The target is a phage tail assembly protein from Sphingomonadaceae.

Target sequence: METPVPAAAKTPKFKTHTLDEPIVRGETTIKELTVRKPNPGHLRGLTLNAVSTGDVTALTKLLPRITEPALTEQEIASGVLEVQDLTDLCEIVVDFLFTKARREVLPTT

Starting minibinder sequence: SKTERALRKLAEFLRKVLRIMRAGGASLAEREARVRQYARFLASQMGDPSLERRFIEAAEEELAR

A model of the two together, with the target as the first chain:
Amino acid sequence: METPVPAAAKTPKFKTHTLDEPIVRGETTIKELTVRKPNPGHLRGLTLNAVSTGDVTALTKLLPRITEPALTEQEIASGVLEVQDLTDLCEIVVDFLFTKARREVLPTT
Amino acid sequence: SKTERALRKLAEFLRKVLRIMRAGGASLAEREARVRQYARFLASQMGDPSLERRFIEAAEEELAR
């Protein structure tokens, strides 16, 4: 019996990123992260505009909410997460949001 | 080098950000502030304060395109 085939999923909701520099947390070493597509709950207290245009403050708050294993703000702010990995993760987030901008485009306030 | 790779990644990412911002009608001032913010942050994460100027220059170069 084959594994269940997902119903015709048109857009990915997850993307795996292999870290150029693994993150060490005590006895655990994180070599890759799964980044999930942000939903409205993940964006609570943030604006879609800030996240989709590379606002570092917004992205530092967002990334912990959407990564598995979850990053910490301290890892992002302290440079434990390598610069290349940070930028790659941010690009993944922007790609999720930019590709889906039609329905989730910024609220007018 | 690590720095050269970071600068290349910075330029590629900022080009995407600027395209999104221009499509959204962001002013030149808004675009400048955003790319400088990101460049400054990335430079700070490299752990070498002298790199800030290089990262800002790369960001300004992308802005001028």
């Amino acid at each position: 019996m084959e594994t269940p085939v997902p119903a015709a999923a048109k857009t990915p909701k997850f993307k795996t990123h292999t870290l150029d520099e693994p993150i060490v947390r005590g006895e655990t070493t994180i070599k890759e992260l799964t980044v999930r597509k942000p939903n409205p709950g993940h964006l609570r207290g943030l604006t879609l505009n800030a996240v989709s245009t590379g606002d570092v403050t917004a992205l530092t708050k967002l990334l912990p909410r959407i990564t598995e294993p979850a990053l910490t703000e301290q890892e992002i702010a302290s440079g434990v997460l390598e610069v290349q990995d940070l930028t790659d993760l941010c690009e993944i987030v922007v790609d999720f949001l930019f590709t889906k901008a039609r329905r989730e485009v910024l609220p007018t306030t | 080098s690590k720095t050269e790779r970071a600068l290349r990644k910075l330029a590629e990412f900022l080009r995407k950000v600027l395209r999104i911002m221009r499509a959204g009608g962001a002013s030149l001032a808004e675009r400048e502030a955003r790319v400088r913010q990101y460049a400054r942050f990335l430079a700070s994460q490299m752990g070498d304060p002298s790199l800030e100027r290089r990262f800002i220059e790369a960001a300004e170069e992308e802005l001028a395109r």

Every structure and outcome here reflects how a prediction sees the interface, and none comes from a laboratory measurement.

## Positions 6 and 34

What happens when the binder receives A6->L/R34->M? Affinity is expected to fall sharply. L6 rests against the target's V83 and Q84, which alanine only grazed. M34 still touches target T53, but gives up arginine's hydrogen bonds to that residue and its contact with D55. Methionine cannot donate such bonds, which may explain the loss, though the edits are not tested separately.

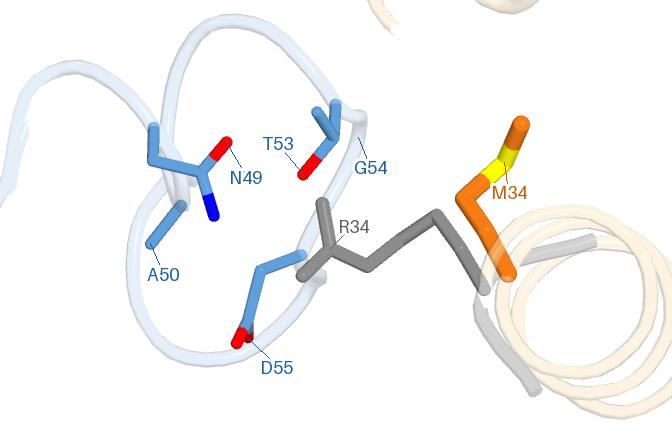
R34->M near target T53, G54 and D55, with the old side chain gray, the new one orange and target residues blue. In every panel, a dashed line is a polar contact in that particular model; only those that persist from model to model count as bonds in the text.

## Along the first helix

How does A6->Y/F13->K/V17->T fare? The modelled interaction gets much weaker, and no reliable pose emerges. In the starting binder, F13 lies across the target's G54, T87, C90, E91 and V94, while V17 touches T53. Making both polar plausibly spoils that packing, but the bulky Y6 could also contribute.

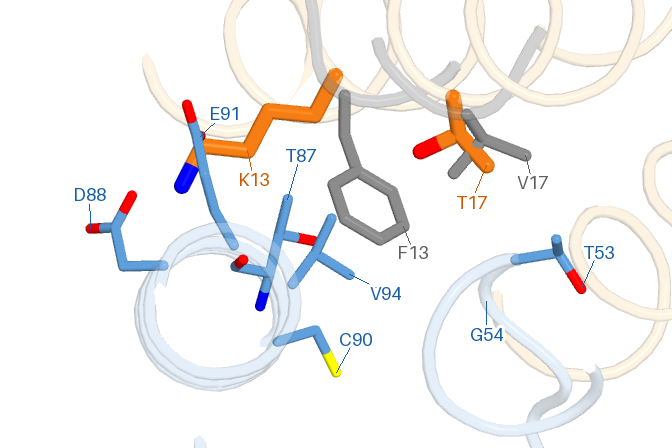
F13->K and V17->T, overlaid on the earlier pose, near target T53, T87, C90 and V94.

## Positions 16, 20 and 46

What follows from K16->S/I20->Q/M46->L? A large drop in affinity is predicted, and the binder cannot be placed with confidence. Its original K16 forms salt bridges with target E91 and D95, while I20 meets target F98 and M46 meets target V83. Serine lacks the charge for those bridges, and glutamine is probably a poorer partner for an aromatic ring.

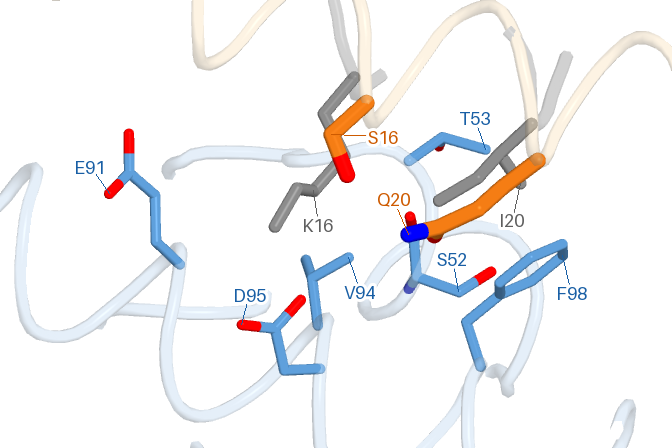
I20->Q and K16->S near target E91, D95 and F98.

## The middle of the second helix

What is the effect of Q37->N/F41->L? The pair is expected to reduce affinity greatly, leaving the pose uncertain. Before the edits, binder Q37 hydrogen-bonds to target D55 and touches V56, and binder F41 covers target V56 and L86. Both replacements are smaller, so lost reach is a possible cause, though neither can be singled out.

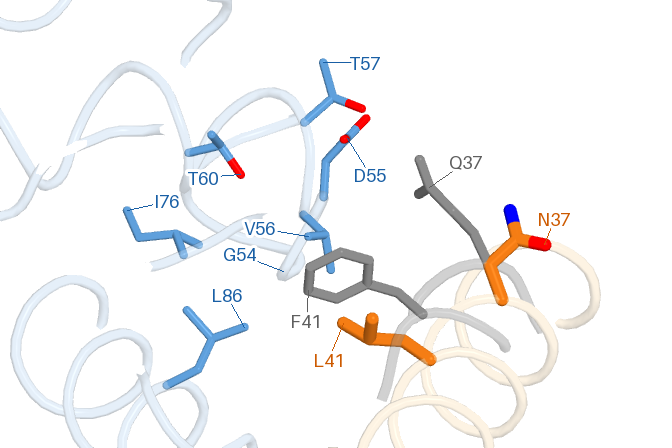
F41->L and Q37->N near target D55, V56 and L86.

## Aromatics at 16 and 41

Where does K16->F/F41->Y lead? It leads to a far weaker modelled interaction. Binder Y41 keeps the contacts with target V56 and L86 and adds a hydrogen bond to the backbone of I76. F16 lies against target E91, V94 and R102 but cannot form lysine's salt bridges, and binder I20 loses target F98. These losses seem to outweigh the new bond.

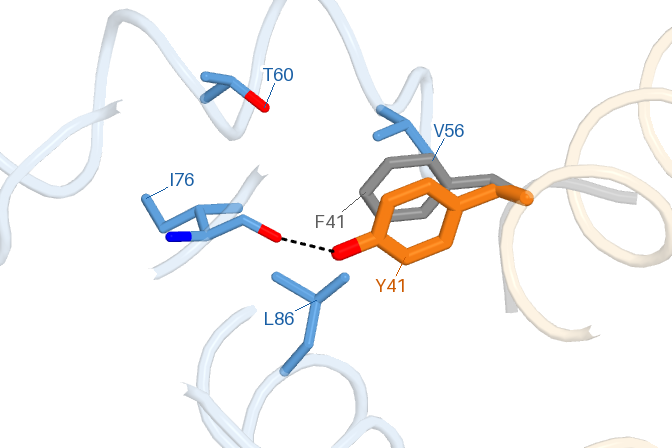
F41->Y near target V56, I76 and L86.

## Positions 13, 16 and 34

What does F13->Q/K16->R/R34->K do? Predicted affinity drops steeply, with no dependable pose to inspect. The binder keeps its positive charges at 16 and 34, but their shapes change, and a polar amide replaces the ring that lay on target C90 and V94. Any of these could be responsible.

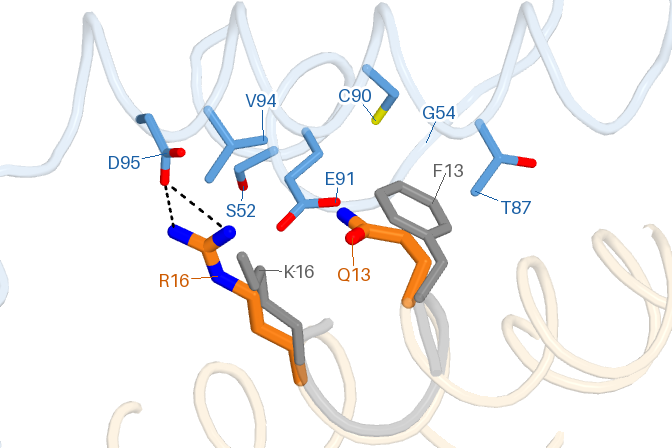
F13->Q and K16->R near target C90, E91, V94 and D95.

## Positions 20, 37 and 45

How does the binder respond to I20->Y/Q37->E/Q45->R? The modelled interaction gets weaker. Y20 adds target S52 and T53 to its F98 contact. R45 bonds to the target backbone at I76, where glutamine used A77 and G79, and it touches A77 and V83. E37 loses the hydrogen bond to target D55 and only brushes V56. Repulsion between E37 and the acidic D55 is a plausible cost.

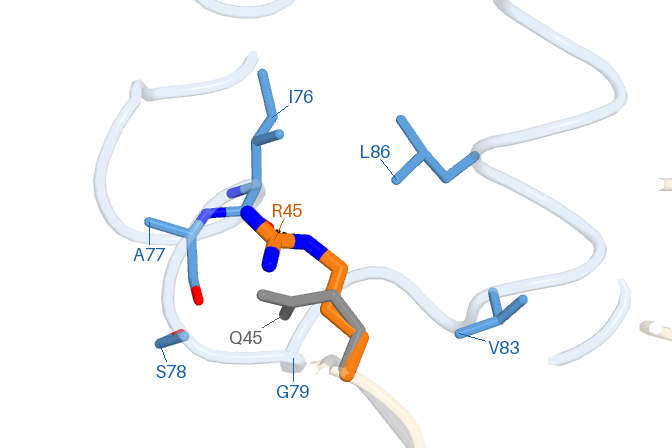
Q45->R near target I76, A77, G79 and V83.

## Larger side chains at 6 and 20

What comes of A6->M/I20->Y? This variant is expected to reduce affinity. Binder M6 makes fuller contact with target V83 and Q84 than alanine does, and Y20 touches target F98 just as isoleucine does. The contacts do not explain the decline. The starting sequence remains the best design so far.

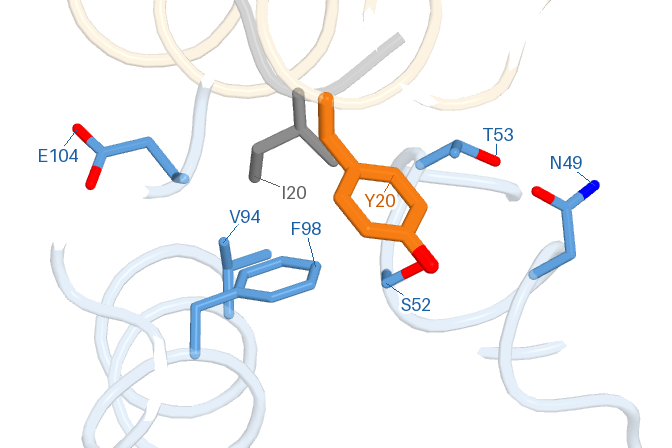
I20->Y near target S52, T53 and F98.

## Positions 41 and 61

What about F41->L/E61->P? These edits are expected to enhance affinity, and both are carried forward. Binder L41 keeps target V56 and trades L86 for V83, while binder Q37 gains a hydrogen bond to the backbone of target V56. Position 61, in the third helix, has no lasting target contact before or after.

Leucine may let the second helix settle differently, but proline could act indirectly. The result does suggest that the earlier loss with Q37->N/F41->L was not due to leucine alone.

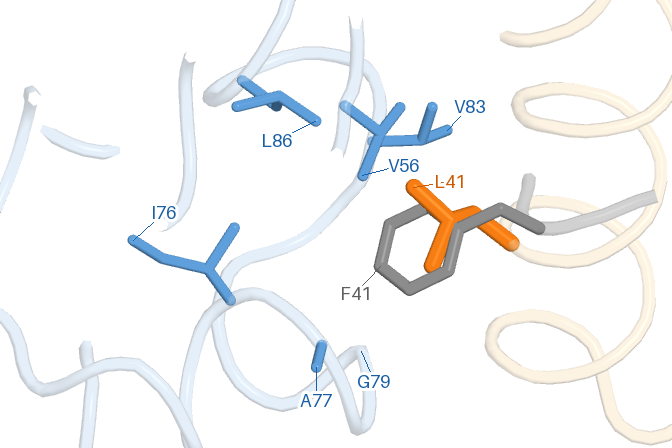
F41->L, with the old binder overlaid on the new pose, near target V56, V83 and L86.

## Positions 38 and 41

How does Y38->P/L41->Y compare with the best design so far? The modelled interaction weakens greatly, and the pose shifts. Binder Y38 bonds to the backbone of target G54 and touches G54, V56, V83, L86 and T87, whereas P38 retains only V56. Y41 also touches only target V56, losing V83. Proline removes a broad contact surface and probably distorts the helix as well.

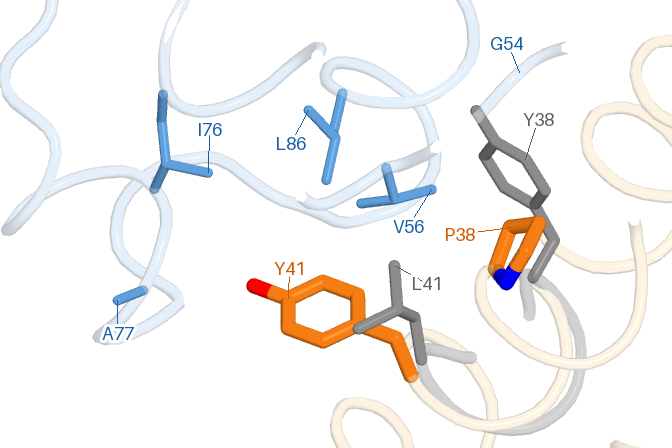
Y38->P and L41->Y, with the old binder overlaid on the new pose, near target G54, V56 and L86.

## Position 45

What does Q45->R do by itself? Predicted affinity rises, and the edit is kept. In the preceding design, binder Q45 touches target E82 and hydrogen-bonds to Q84 and the backbone of V83. R45 instead bonds to the target backbone at I76 and L81 and lies along A77, G79 and V83.

Arginine's length and multiple hydrogen-bond donors appear to suit the backbone carbonyls around this loop. Its companion edits may have masked that benefit when it appeared earlier.

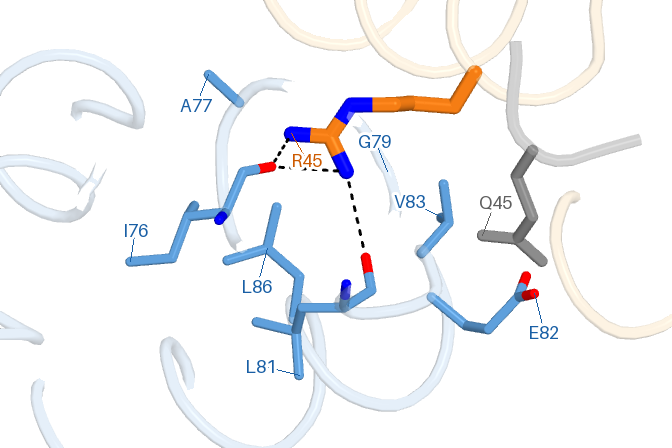
Q45->R near target I76, A77, G79, L81 and V83.

## Hydroxyls at 6 and 34

What is the outcome of A6->S/R34->Y? A major loss of affinity is expected, and the pose becomes unreliable. Binder A6 only skims target V83 and Q84, but R34 hydrogen-bonds to both the side chain and backbone of target T53 and lies against G54 and D55. A rigid, uncharged tyrosine is unlikely to reproduce that arrangement.

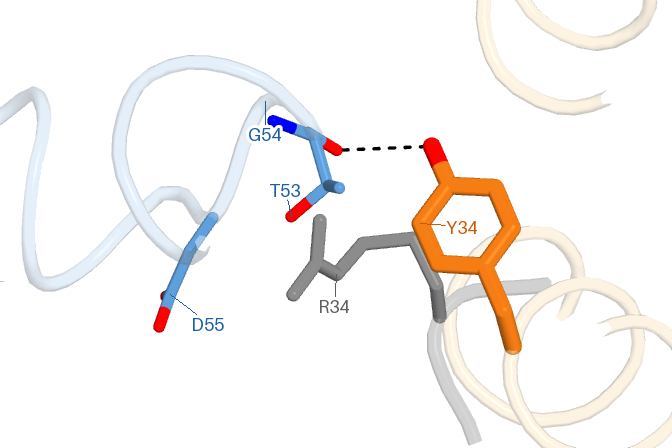
R34->Y near target T53, G54 and D55.

## Positions 34 and 38

How does R34->Q/Y38->F turn out? The modelled interaction is much weaker. Binder Q34 keeps the backbone bond to target T53 but loses the side-chain bond. F38, lacking a hydroxyl, no longer bonds to the backbone of target G54. Binder Q37 also loses its hold on target D55 and V56, suggesting that these polar contacts support one another.

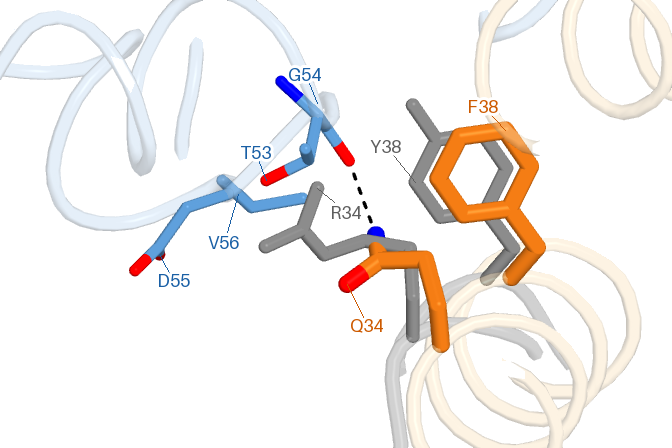
R34->Q and Y38->F near target T53, G54, D55 and V56.

## Positions 7, 15 and 35

What results from L7->F/R15->A/V35->A? Affinity is predicted to improve, so all three edits join the best design so far. None of these positions makes steady contact with the target before or after, although binder A6 and M46 now both settle against target V83. A change in the packing of the binder's own helices is possible, but the contacts do not establish the cause.

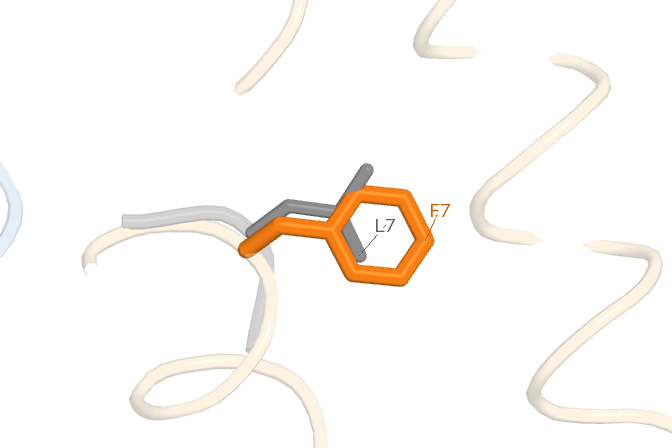
L7->F, with no target residue close enough to be drawn.

## Small side chains at 6 and 13

What happens with A6->G/F13->A? The pair is expected to reduce affinity severely, and no trustworthy pose remains. Binder A6 now sits on target V83 and Q84, and F13 covers target T87, C90, E91 and V94. Trimming both presumably removes much of this packing, and glycine may also loosen the helix.

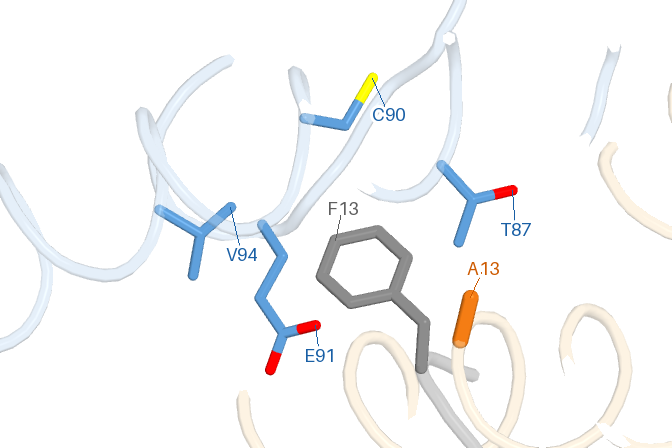
F13->A, overlaid on the earlier pose, near target T87, C90, E91 and V94.

## Lysine at 34

What does R34->K do alone? The modelled interaction gets far weaker, and the binder moves. K34 keeps the backbone bond to target T53, but loses the side-chain bond and the contacts with G54 and D55. Farther away, binder K2 loses its salt bridge to target E82. Since the charge is unchanged, arginine's reach and branched hydrogen-bonding tip are probably what matter.

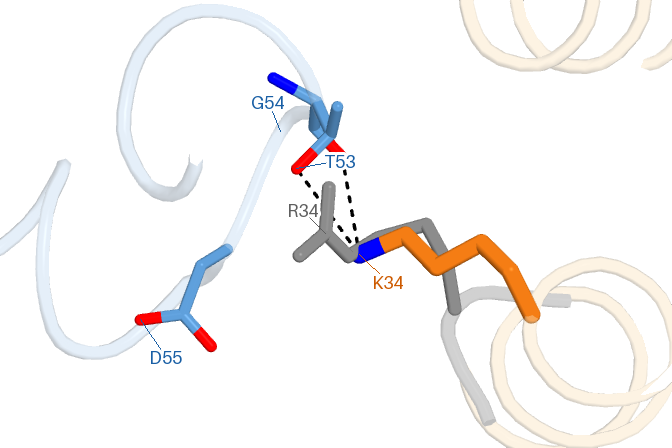
R34->K near target T53, G54 and D55.

## Positions 13 and 45

How does F13->L/R45->Q fare? Predicted affinity stays about the same, and the edits are not kept. Binder L13 holds target T87 and E91 but loses C90 and V94. Q45 touches target V83 without arginine's backbone bonds. New contacts may compensate: binder L41 reaches target V83 and L86, and binder R5 forms a salt bridge with target D20.

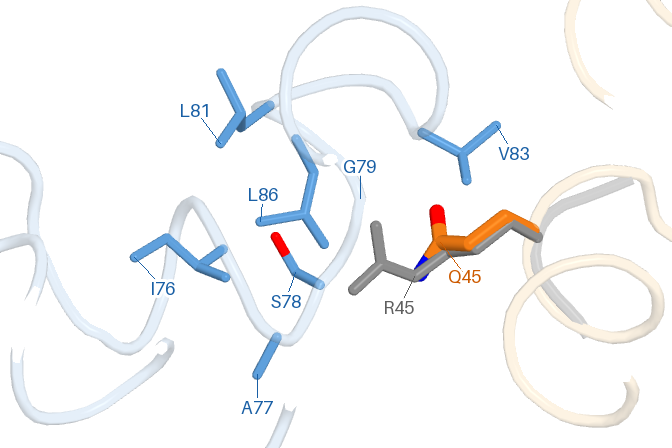
R45->Q near target I76, A77, L81 and V83.

## What the predictions favor

The best design overall carries L7->F/R15->A/V35->A/F41->L/Q45->R/E61->P. Its interface is modelled with confidence, and its predicted affinity is far above that of the start.

Final sequence: SKTERAFRKLAEFLAKVLRIMRAGGASLAEREARARQYARLLASRMGDPSLERRFIEAAEPELAR

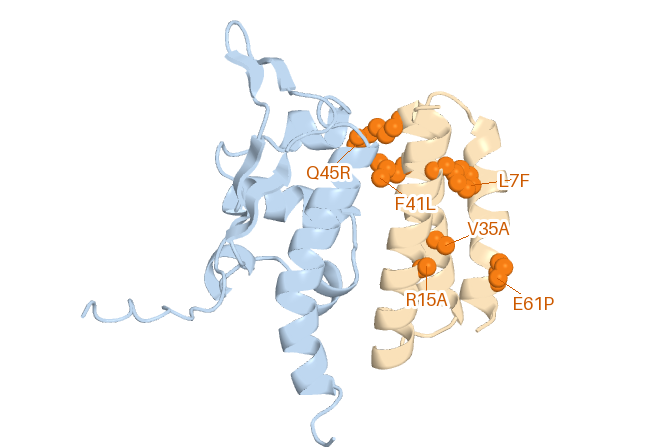
The final complex, with the target pale blue, the binder pale orange and side chains that differ from the start shown as orange spheres.

On the binder's second helix, the predictions favor precise hydrogen bonding to the target's T53 to T57 stretch, through R34, Q37 and Y38. The evidence is clearest for R34, where even lysine is costly. Leucine at 41 suits target V56, and M46 rests on target V83. Arginine at 45 helps when introduced alone, reaching the target backbone around I76 to L81, though glutamine with L13 does about as well.

On the first helix, they favor a sizeable hydrophobic side chain at 13, phenylalanine or possibly leucine, against the target helix bearing T87 and E91. Lysines at 2, 9 and 16 pair with target E82, D88 and E91/D95, respectively. Alanine at 6 and isoleucine at 20 suffice beside target V83 and F98, and no variant that enlarges them gains.

The changes to avoid are replacing R34, putting a tiny or polar residue at 13, removing the charge at 16, shortening or acidifying 37, and placing proline or phenylalanine at 38 or tyrosine at 41. Apart from R34, these cautions come from combined edits, so each is tentative.